The binder in this story, an antibody Fv, covers a broad surface on a Stage 0 sporulation protein A homolog from Eubacteriales. That surface runs from the target's N-terminal loop, over its C-terminal helix and a neighboring strand, to the helices and loops on the far side of that strand.

The target sequence: MNILTWDGLADIDSFHGERVMIIDDNEINLEVMQTIFNDFGLHTDAFVSGQKALESYQNSEPFSYQFILIDLNLYGMDGYDIAKFIRSADRQDSKEIPIYAVTANLLPSAKMKATECEMNGYVDKPVNYAALLEMIHSVLGV

The starting binder: VH: DVKLQESGGGLVQPGGSLKLSCAASGFTFSNFAMSWVRQTPEKRLEWVAYISKRSSKTYYPDTVKGRFTISRDNAKNTLYLQMNSLKEDTAMYYCARVTILFVGEKGFDVWGAGTTVTVSS VL: DIQMTQSPSSLSASLGGKVTITCKASQDIDDHLAWYQHKPGKGPRLLIHYAAFRQPGIPSRFSGSGSGRDYSFSISNLEPEDIATYYCLQSYNPFTFGGGTKLEIK

Modelled complex:
């Protein structure tokens, strides 16, 4: 057990409109996460469709999206393909945007695939929102 | 641009004291836990102190516990390390910003260039 | 305390080549392992965390793998800017760096 525990250290400050993208084909999960993120001051764009998410990314200004969460269990275009698409885009932020996978269990094979698709980390389900918001603060440097 | 700049290093006799400072800019200092990490003459890196963002918790390895005190002034965006009873503490001292990489994993994502402390008789 | 044994302590390689560095922990650290790059006159730079995930913007020629107690770090297609000392860090309890590996390029 690490003596520097997460639960005892969480202290959640509000964000200032930093734009984030969340992708999950479960509409209830998206609504819950978007509501919480927006309540803490994030500007959250939520997508049930990978295609719609990629269209929004392509239409955005470079560095407008500052963080991306992708559920690995998507119907249709899977989360790994979404990450690969963003990483291959011919624009300034394609290699810089933090992309985190959302998963119930990161099995070794899923971890390997996520790293091969140039994802930067993961978020466990069920989501601990206090810990997630603190992590996002840290990752964004805000 | 995110920057950490250490100062206050120098030559000190065994048993002496020294206080290091680290100035932070380009980020909201009060939102981050901070740490000191040192590099010994043998080129080993050693973590030496941790302080939470509001100073409610501090941690030290046994090698410096009781001799070193980490502190911060969030109004001045400055981190400190008070070092007392100096002995085998010659090293380059780095100020480091603590990052939460995911739930359960911490690391150091921003470092200064370091300040040298030499303990010599 | 958790001990980290990093090897080799130094190595020399050709441009365009591949190198591999290992770290062994004295106990299972549950992938709480990071890799840092350190160049003279600068602070260390975080490259990889949780054994295998690259920080944003880190080129894919840097890679990490391993589990339990045994971890590896590789650099492929070596470039002149890769001349540095590399360190692993366990963050399972609380923080221990490996001894470092000095990389030189011929």
């Amino acid at each position: 057990m690490n003596i520097l525990t997460w639960d005892g250290l969480a202290d959640i400050d509000s964000f200032h409109g930093e734009r984030v993208m969340i992708i999950d084909d479960n509409e209830i999960n998206l609504e819950v996460m978007q509501t919480i993120f927006n309540d803490f001051g994030l500007h959250t764009d939520a997508f049930v469709s990978g295609q719609k998410a990629l269209e929004s990314y392509q239409n955005s200004e470079p560095f407008s999206y500052q963080f991306i969460l992708i559920d690995l269990n998507l119907y249709g275009m899977d989360g790994y393909d979404i990450a690969k698409f963003i990483r291959s885009a011919d624009r300034q932020d394609s290699k810089e945007i933090p992309i985190y996978a959302v998963t119930a269990n990161l099995l070794p094979s899923a971890k390997m695939k996520a790293t091969e698709c140039e994802m930067n980390g993961y978020v466990d389900k069920p989501v601990n929102y206090a810990a997630l918001l603190e992590m996002i603060h840290s990752v964004l440097g805000v | 641009d995110v920057k950490l700049q250490e100062s206050g290093g120098g030559l000190v006799q065994p048993g002496g004291s020294l206080k290091l400072s680290c100035a932070a800019s380009g980020f909201t200092f009060s939102n981050f836990a901070m740490s000191w990490v040192r590099q010994t003459p043998e080129k080993r890196l050693e973590w030496v102190a941790y302080i939470s963002k509001r100073s409610s918790k501090t941690y030290y390895p046994d090698t410096v516990k009781g001799r070193f005190t980490i502190s911060r002034d969030n109004a001045k965006n400055t981190l400190y390390l008070q070092m007392n009873s100096l002995k085998e503490d010659t090293a380059m001292y780095y100020c480091a910003r603590v990052t939460i990489l995911f739930v359960g994993e911490k690391g150091f994502d921003v470092w200064g260039a370091g300040t040298t402390v030499t303990v010599s008789s | 305390d958790i001990q980290m044994t990093q090897s080799p302590s130094s190595l020399s390689a050709s441009l365009g080549g591949k190198v591999t560095i290992t770290c062994k922990a004295s106990q299972d650290i549950d992938d709480h392992l990071a890799w840092y790059q350190h160049k003279p006159g600068k602070g260390p730079r975080l490259l990889i965390h949780y054994a295998a995930f690259r920080q944003p913007g880190i080129p894919s020629r840097f890679s990490g793998s391993g589990s339990g107690r045994d971890y590896s770090f590789s650099i492929s297609n070596l470039e002149p800017e890769d001349i540095a000392t590399y360190y692993c860090l366990q963050s399972y309890n609380p923080f221990t760096f490996g001894g470092g590996t000095k990389l030189e390029i011929k």

Residues are numbered sequentially along each chain, not by a standard antibody scheme. Binder residues are marked heavy or light, and all others belong to the target. Every structure here is modelled, and every effect reflects a computed assessment of the interface, not a measurement.

At the start, heavy CDR-H3 lies against the C-terminal helix and reaches Y122 on the strand. Light CDR-L2 spreads from Y122 toward K111 and T115, while light CDR-L3 meets the N-terminus. Each variant is compared with the parent sequence, meaning the best design up to that point.

The first variant combines heavy V103->T and heavy G104->Q, and it is computed to be strongly unfavorable. In the parent, these CDR-H3 residues only graze the target, both at W6 and heavy V103 also at A131. The variant cannot be placed on the target reliably. Threonine adds a hydroxyl near nonpolar surface, and glutamine may restrict a loop that glycine left flexible, but either could be responsible.

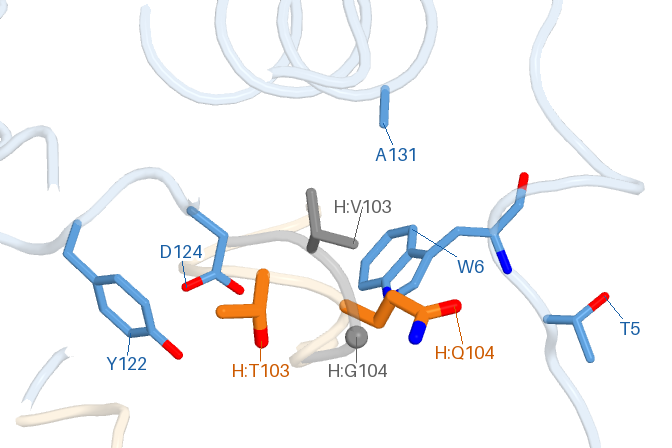
Heavy V103->T and G104->Q laid onto the parent's pose near W6, Y122 and A131, with old side chains gray, new ones orange and target residues blue. These views use one predicted model apiece and draw its polar contacts as dashes; some don't hold up in repeat predictions, and the text doesn't count them.

Heavy N31->D with light P94->R is also computed to be very unfavorable. Heavy N31 rests against V142, the target's last residue, and hydrogen-bonds to its backbone, while light P94 leans on I3. No dependable complex emerges after the edits. Aspartate cannot donate a hydrogen bond as asparagine does, and arginine replaces a compact, rigid ring with a long charged chain, so both are plausible causes.

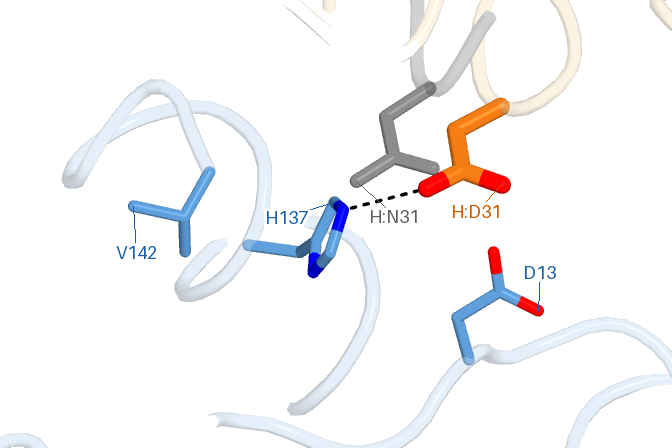
Heavy N31->D, shown with target D13, H137 and V142.

For heavy F32->V with heavy I100->L, the computed effect is again sharply unfavorable. Heavy F32 covers S138, G141 and V142 at the end of the helix. Heavy I100 sits against W6, E134 and M135, with its backbone bonded to S138. Shrinking one side chain and reshaping the other may loosen the fit along this helix, although the modelled complex is too uncertain to show how.

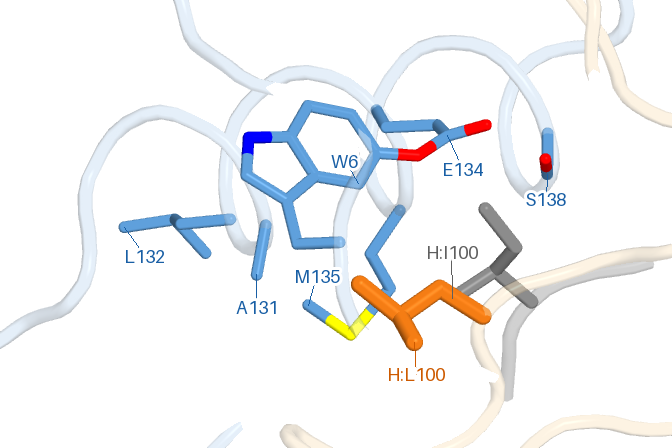
Heavy I100->L among target W6, E134, M135 and S138.

Light Y50->R, made alone, is computed to be favorable. The tyrosine touches and hydrogen-bonds with both K111 and Y122, whereas arginine keeps only the bond and packing with Y122. Its flat guanidinium group is chemically well suited to an aromatic neighbor. Elsewhere, light N93 gains a bond to the I3 backbone and light P94 reaches L4, while the bonds from heavy N31 to V142 and heavy L101 to Y100 disappear. These mixed changes do not clearly explain the gain. The edit joins the parent sequence.

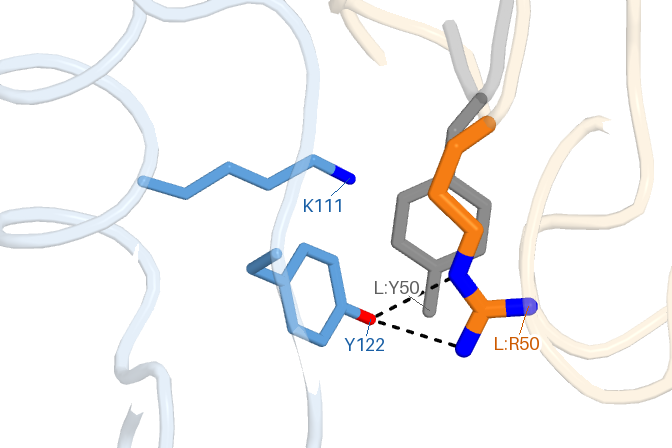
Light Y50->R beside target K111 and Y122.

Pairing heavy N31->G with light F53->Y is computed to be highly unfavorable. Heavy N31 now simply touches V142, but light F53 nestles among L106, K111, A114, T115, N120, G121 and Y122. The variant has no trustworthy binding mode. Such an enclosed site may have no room or partner for an added hydroxyl, though the glycine could also contribute.

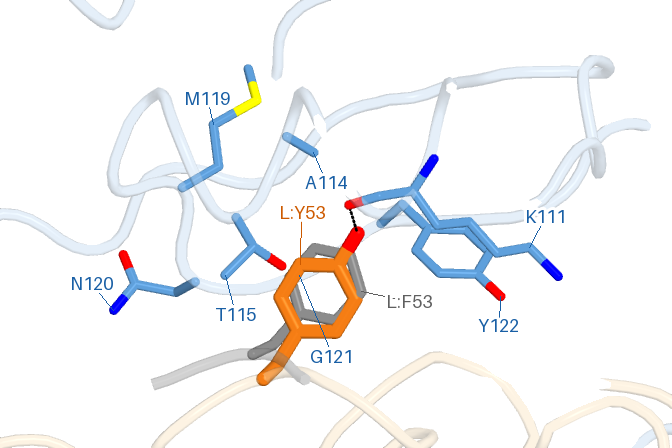
Light F53->Y with target K111, T115, N120 and Y122 around it.

Heavy Y59->A is computed to be neutral. The tyrosine lies against I3 and L4, and alanine retains just a faint touch on L4. Light N93 also loses its contacts with M1, N2 and I3. Giving these up at little cost suggests that this particular arrangement of the N-terminus matters little. The parent keeps its tyrosine.

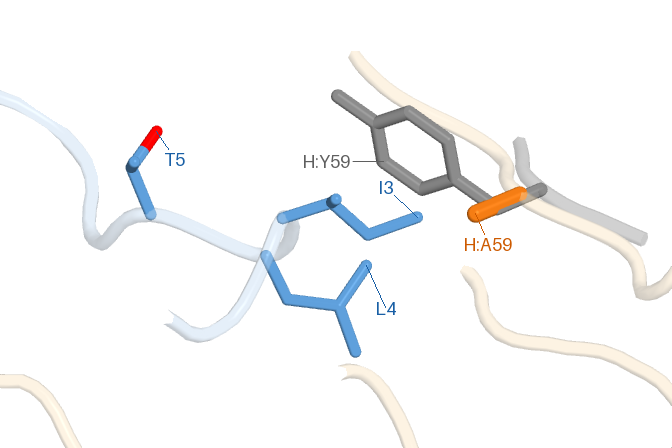
Heavy Y59->A next to target I3, L4 and T5.

Heavy G104->D likewise makes no real computed difference and is not retained. Glycine skims N2 and W6, and aspartate skims only W6. Light N93 again lets go of the N-terminus, while light R50 gains a backbone bond to K111. Glycine therefore seems dispensable here, which shifts some suspicion in the first variant toward heavy V103->T.

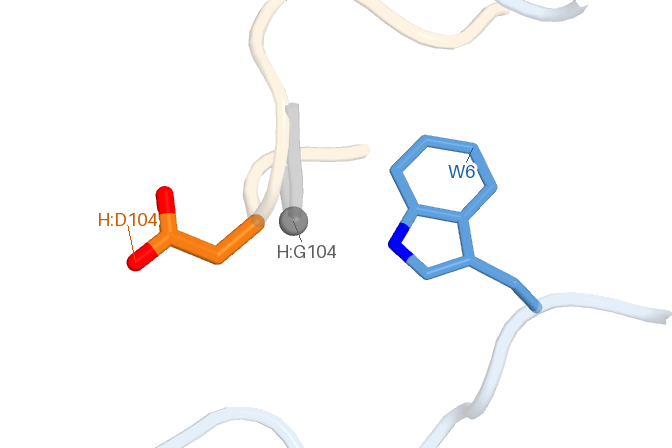
Heavy G104->D near target W6.

The combination of heavy S56->K and heavy F102->R is computed to be severely unfavorable. Heavy S56 has no consistent contact with the target, whereas heavy F102 packs against Y122. With both replaced, the binder finds no convincing position. Losing the phenyl ring is the likelier cause, but the edits are not tested separately.

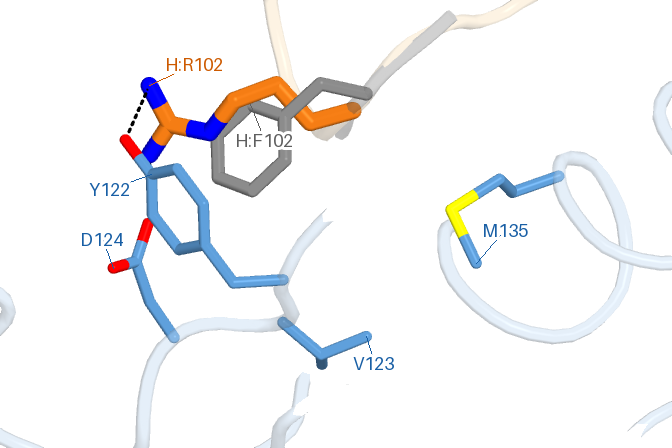
Heavy F102->R with target Y122, V123, D124 and M135.

A strongly unfavorable result is also computed for heavy T99->V with heavy V103->N. In the parent, heavy T99 hydrogen-bonds to S138 and heavy V103 rests on A131. Valine cannot make that bond, and asparagine brings a polar amide to a nonpolar contact. The variant's placement is unresolved. Both polar replacements of heavy V103 accompany large losses, hinting that this position prefers a hydrophobic side chain.

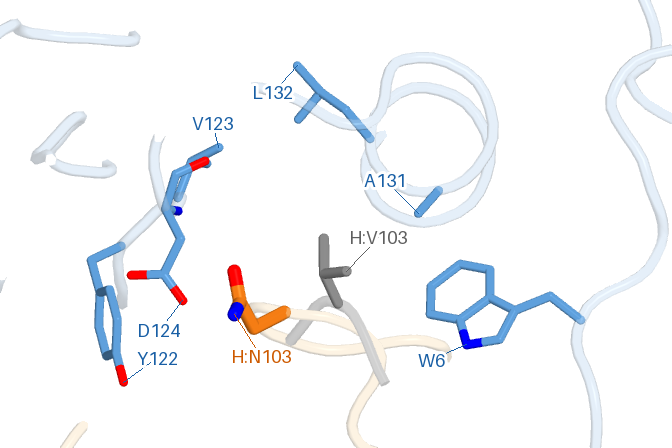
Heavy V103->N laid onto the parent's pose, near target W6, A131 and L132.

Heavy I100->L returns, now with light Y92->F, and the pair is computed to be unfavorable. Leucine keeps E134, M135 and the backbone bond to S138 but loses W6. Light Y92 had a backbone bond to N2, which the phenylalanine only brushes. Light N93 loses its N-terminal contacts, and heavy N31 regains its bond to V142. Leucine may fit the helix less well than a β-branched residue, though neither variant containing it isolates its effect.

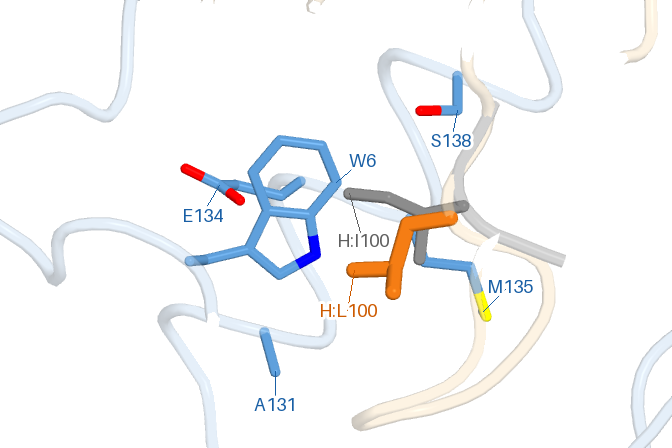
Heavy I100->L against target W6, A131, E134, M135 and S138.

Heavy T99->V with light R50->Y comes out as computationally neutral. Valine trades the hydrogen bond to S138 for simple packing. The restored tyrosine again engages K111 and Y122, and heavy L101 recovers its bond to Y100, while light N93 and P94 give up contacts along the N-terminal loop. Because this variant undoes a favorable edit, the valine may be compensating. Its tolerance here also points to heavy V103->N as the likelier problem in the earlier pairing. The parent is unchanged.

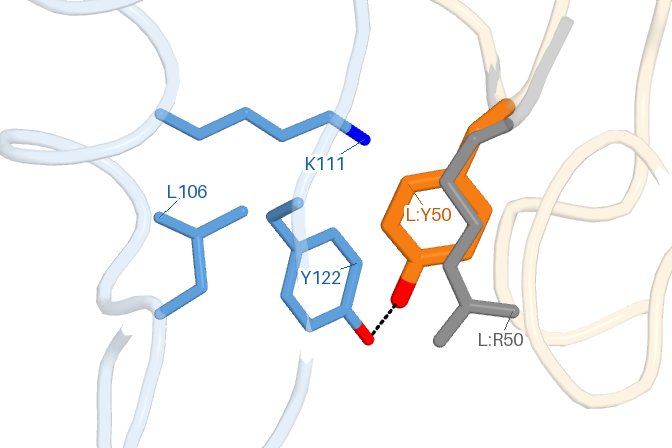
Light R50->Y beside target L106, K111 and Y122.

Together, heavy F102->Y and light P56->G are computed to be very unfavorable. Heavy F102 contacts Y122, and light P56 fits against E96, P98 and N120. No reliable structure of the complex results. The new hydroxyl may be hard to accommodate, or glycine may cost CDR-L2 both packing and rigidity.

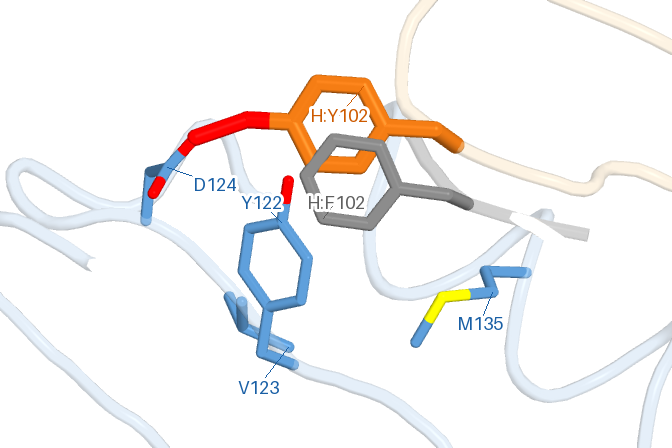
Heavy F102->Y with target Y122, V123, D124 and M135.

Heavy T99->S with heavy I100->V is computed to be strongly favorable. Each edit removes one methyl group. Serine only grazes S138, without threonine's hydrogen bond. Valine keeps E134 and the backbone bond to S138 but draws away from W6 and M135. Next door, heavy L101 regains its backbone bond to Y100 and now contacts V139, while light F53 loses A114 and light N93 loses M1 and N2. The smaller side chains may let CDR-H3 settle better against the helix. The credit belongs to the pair, and both enter the parent sequence.

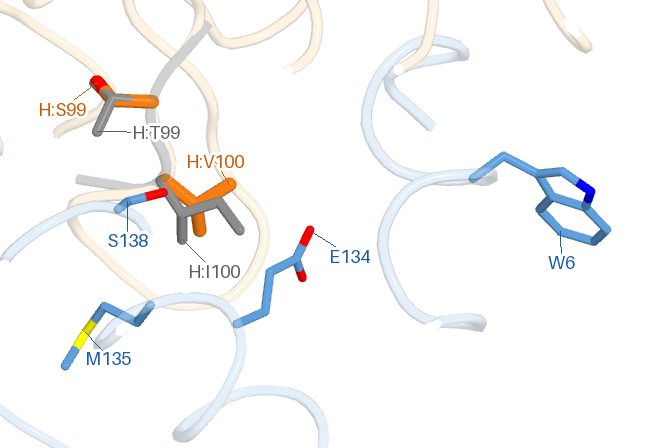
Heavy T99->S and I100->V facing target W6, E134, M135 and S138.

The computed outcome for light D31->E with light S91->Q is favorable. Glutamate preserves the salt bridge to K111 with a longer reach. Glutamine gives up serine's backbone bond to N2 and lightly touches I3 and L4. The larger change is elsewhere: heavy W47 and heavy Y50 now contact W6, and heavy Y50 hydrogen-bonds to D7. This suggests that the N-terminal loop has shifted into a better aromatic setting, though neither edit can be singled out. Both are carried forward.

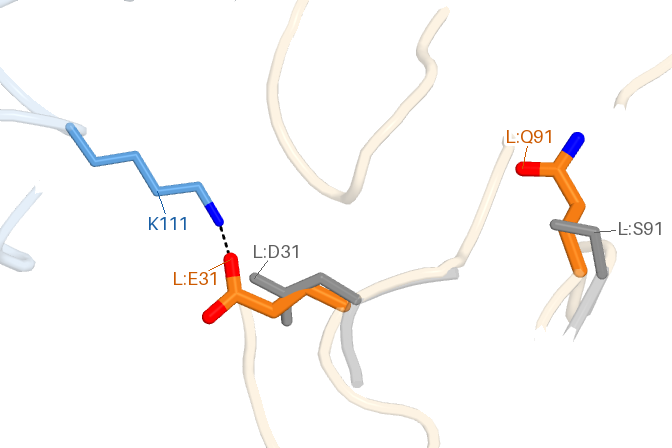
Light D31->E and S91->Q, with target K111.

On its own, light F53->L is computed to be strongly unfavorable. The phenylalanine spans L106, K111, T115 and N120 through Y122, and with leucine the complex is no longer predicted with confidence. Leucine is also hydrophobic, so the site probably needs the size and flat shape of the ring.

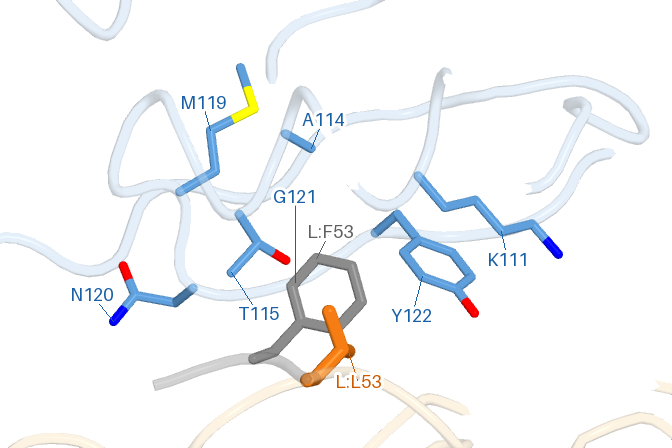
Light F53->L among target K111, T115, N120, G121 and Y122.

Light R50->G with light F53->R is computed to be heavily unfavorable as well. Glycine removes the side chain that bonds to and packs against Y122, and arginine puts a charge into the phenylalanine's site, close to K111. No credible pose remains. The edits are confounded, but the result agrees with the other replacements of light F53.

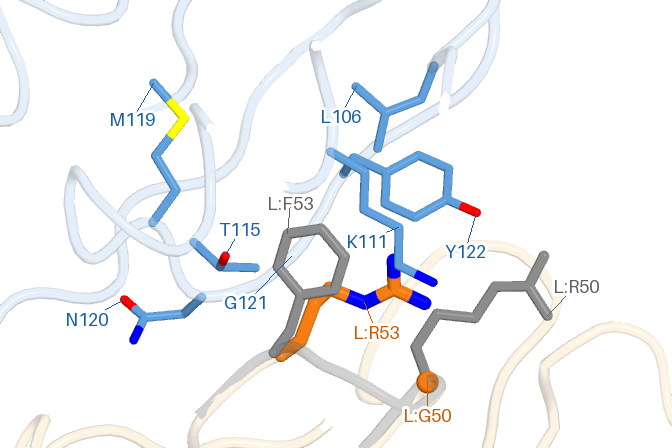
Light R50->G and F53->R laid onto the parent's pose, near target L106, K111, T115 and Y122.

The best design overall carries heavy T99->S and I100->V, plus light D31->E, Y50->R and S91->Q. It is computed to be far more favorable than the start, and its interface is predicted with confidence.

Its sequence: VH: DVKLQESGGGLVQPGGSLKLSCAASGFTFSNFAMSWVRQTPEKRLEWVAYISKRSSKTYYPDTVKGRFTISRDNAKNTLYLQMNSLKEDTAMYYCARVSVLFVGEKGFDVWGAGTTVTVSS VL: DIQMTQSPSSLSASLGGKVTITCKASQDIDEHLAWYQHKPGKGPRLLIHRAAFRQPGIPSRFSGSGSGRDYSFSISNLEPEDIATYYCLQQYNPFTFGGGTKLEIK

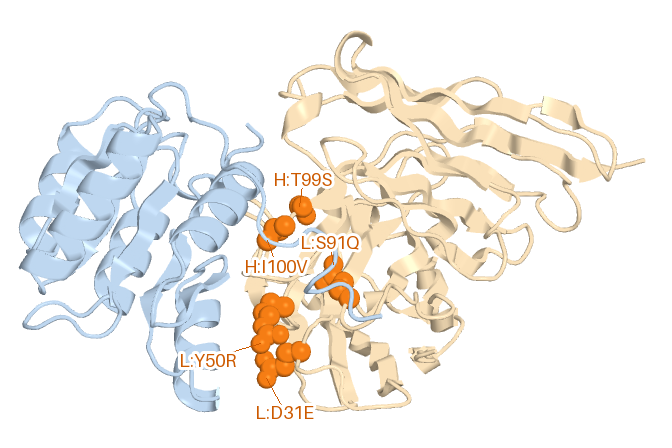
The whole final complex, with the target pale blue, the binder pale orange and side chains that differ from the start as orange spheres.

For this target, the predictions favor phenylalanine at light 53, filling the site between L106, T115 and Y122. Beside it, they favor arginine at light 50 against Y122 and an acidic residue at light 31 for K111. Along the C-terminal helix, they favor small side chains at heavy 99 and 100, serine and valine together, with backbone bonds from heavy V100 to S138 and heavy L101 to Y100. The best design also surrounds W6 with aromatic residues and meets the acidic D7 and D13 with heavy-chain lysines and arginine.

The clearest thing to avoid is replacing light F53, even with another hydrophobic residue. On the weaker evidence of paired edits, the predictions also favor keeping heavy N31, F32, F102 and V103 and light P56 and P94, and avoiding leucine at heavy 100. Above all among these, polar substitutions at heavy 102 and 103 look risky, since they repeatedly accompany large predicted losses.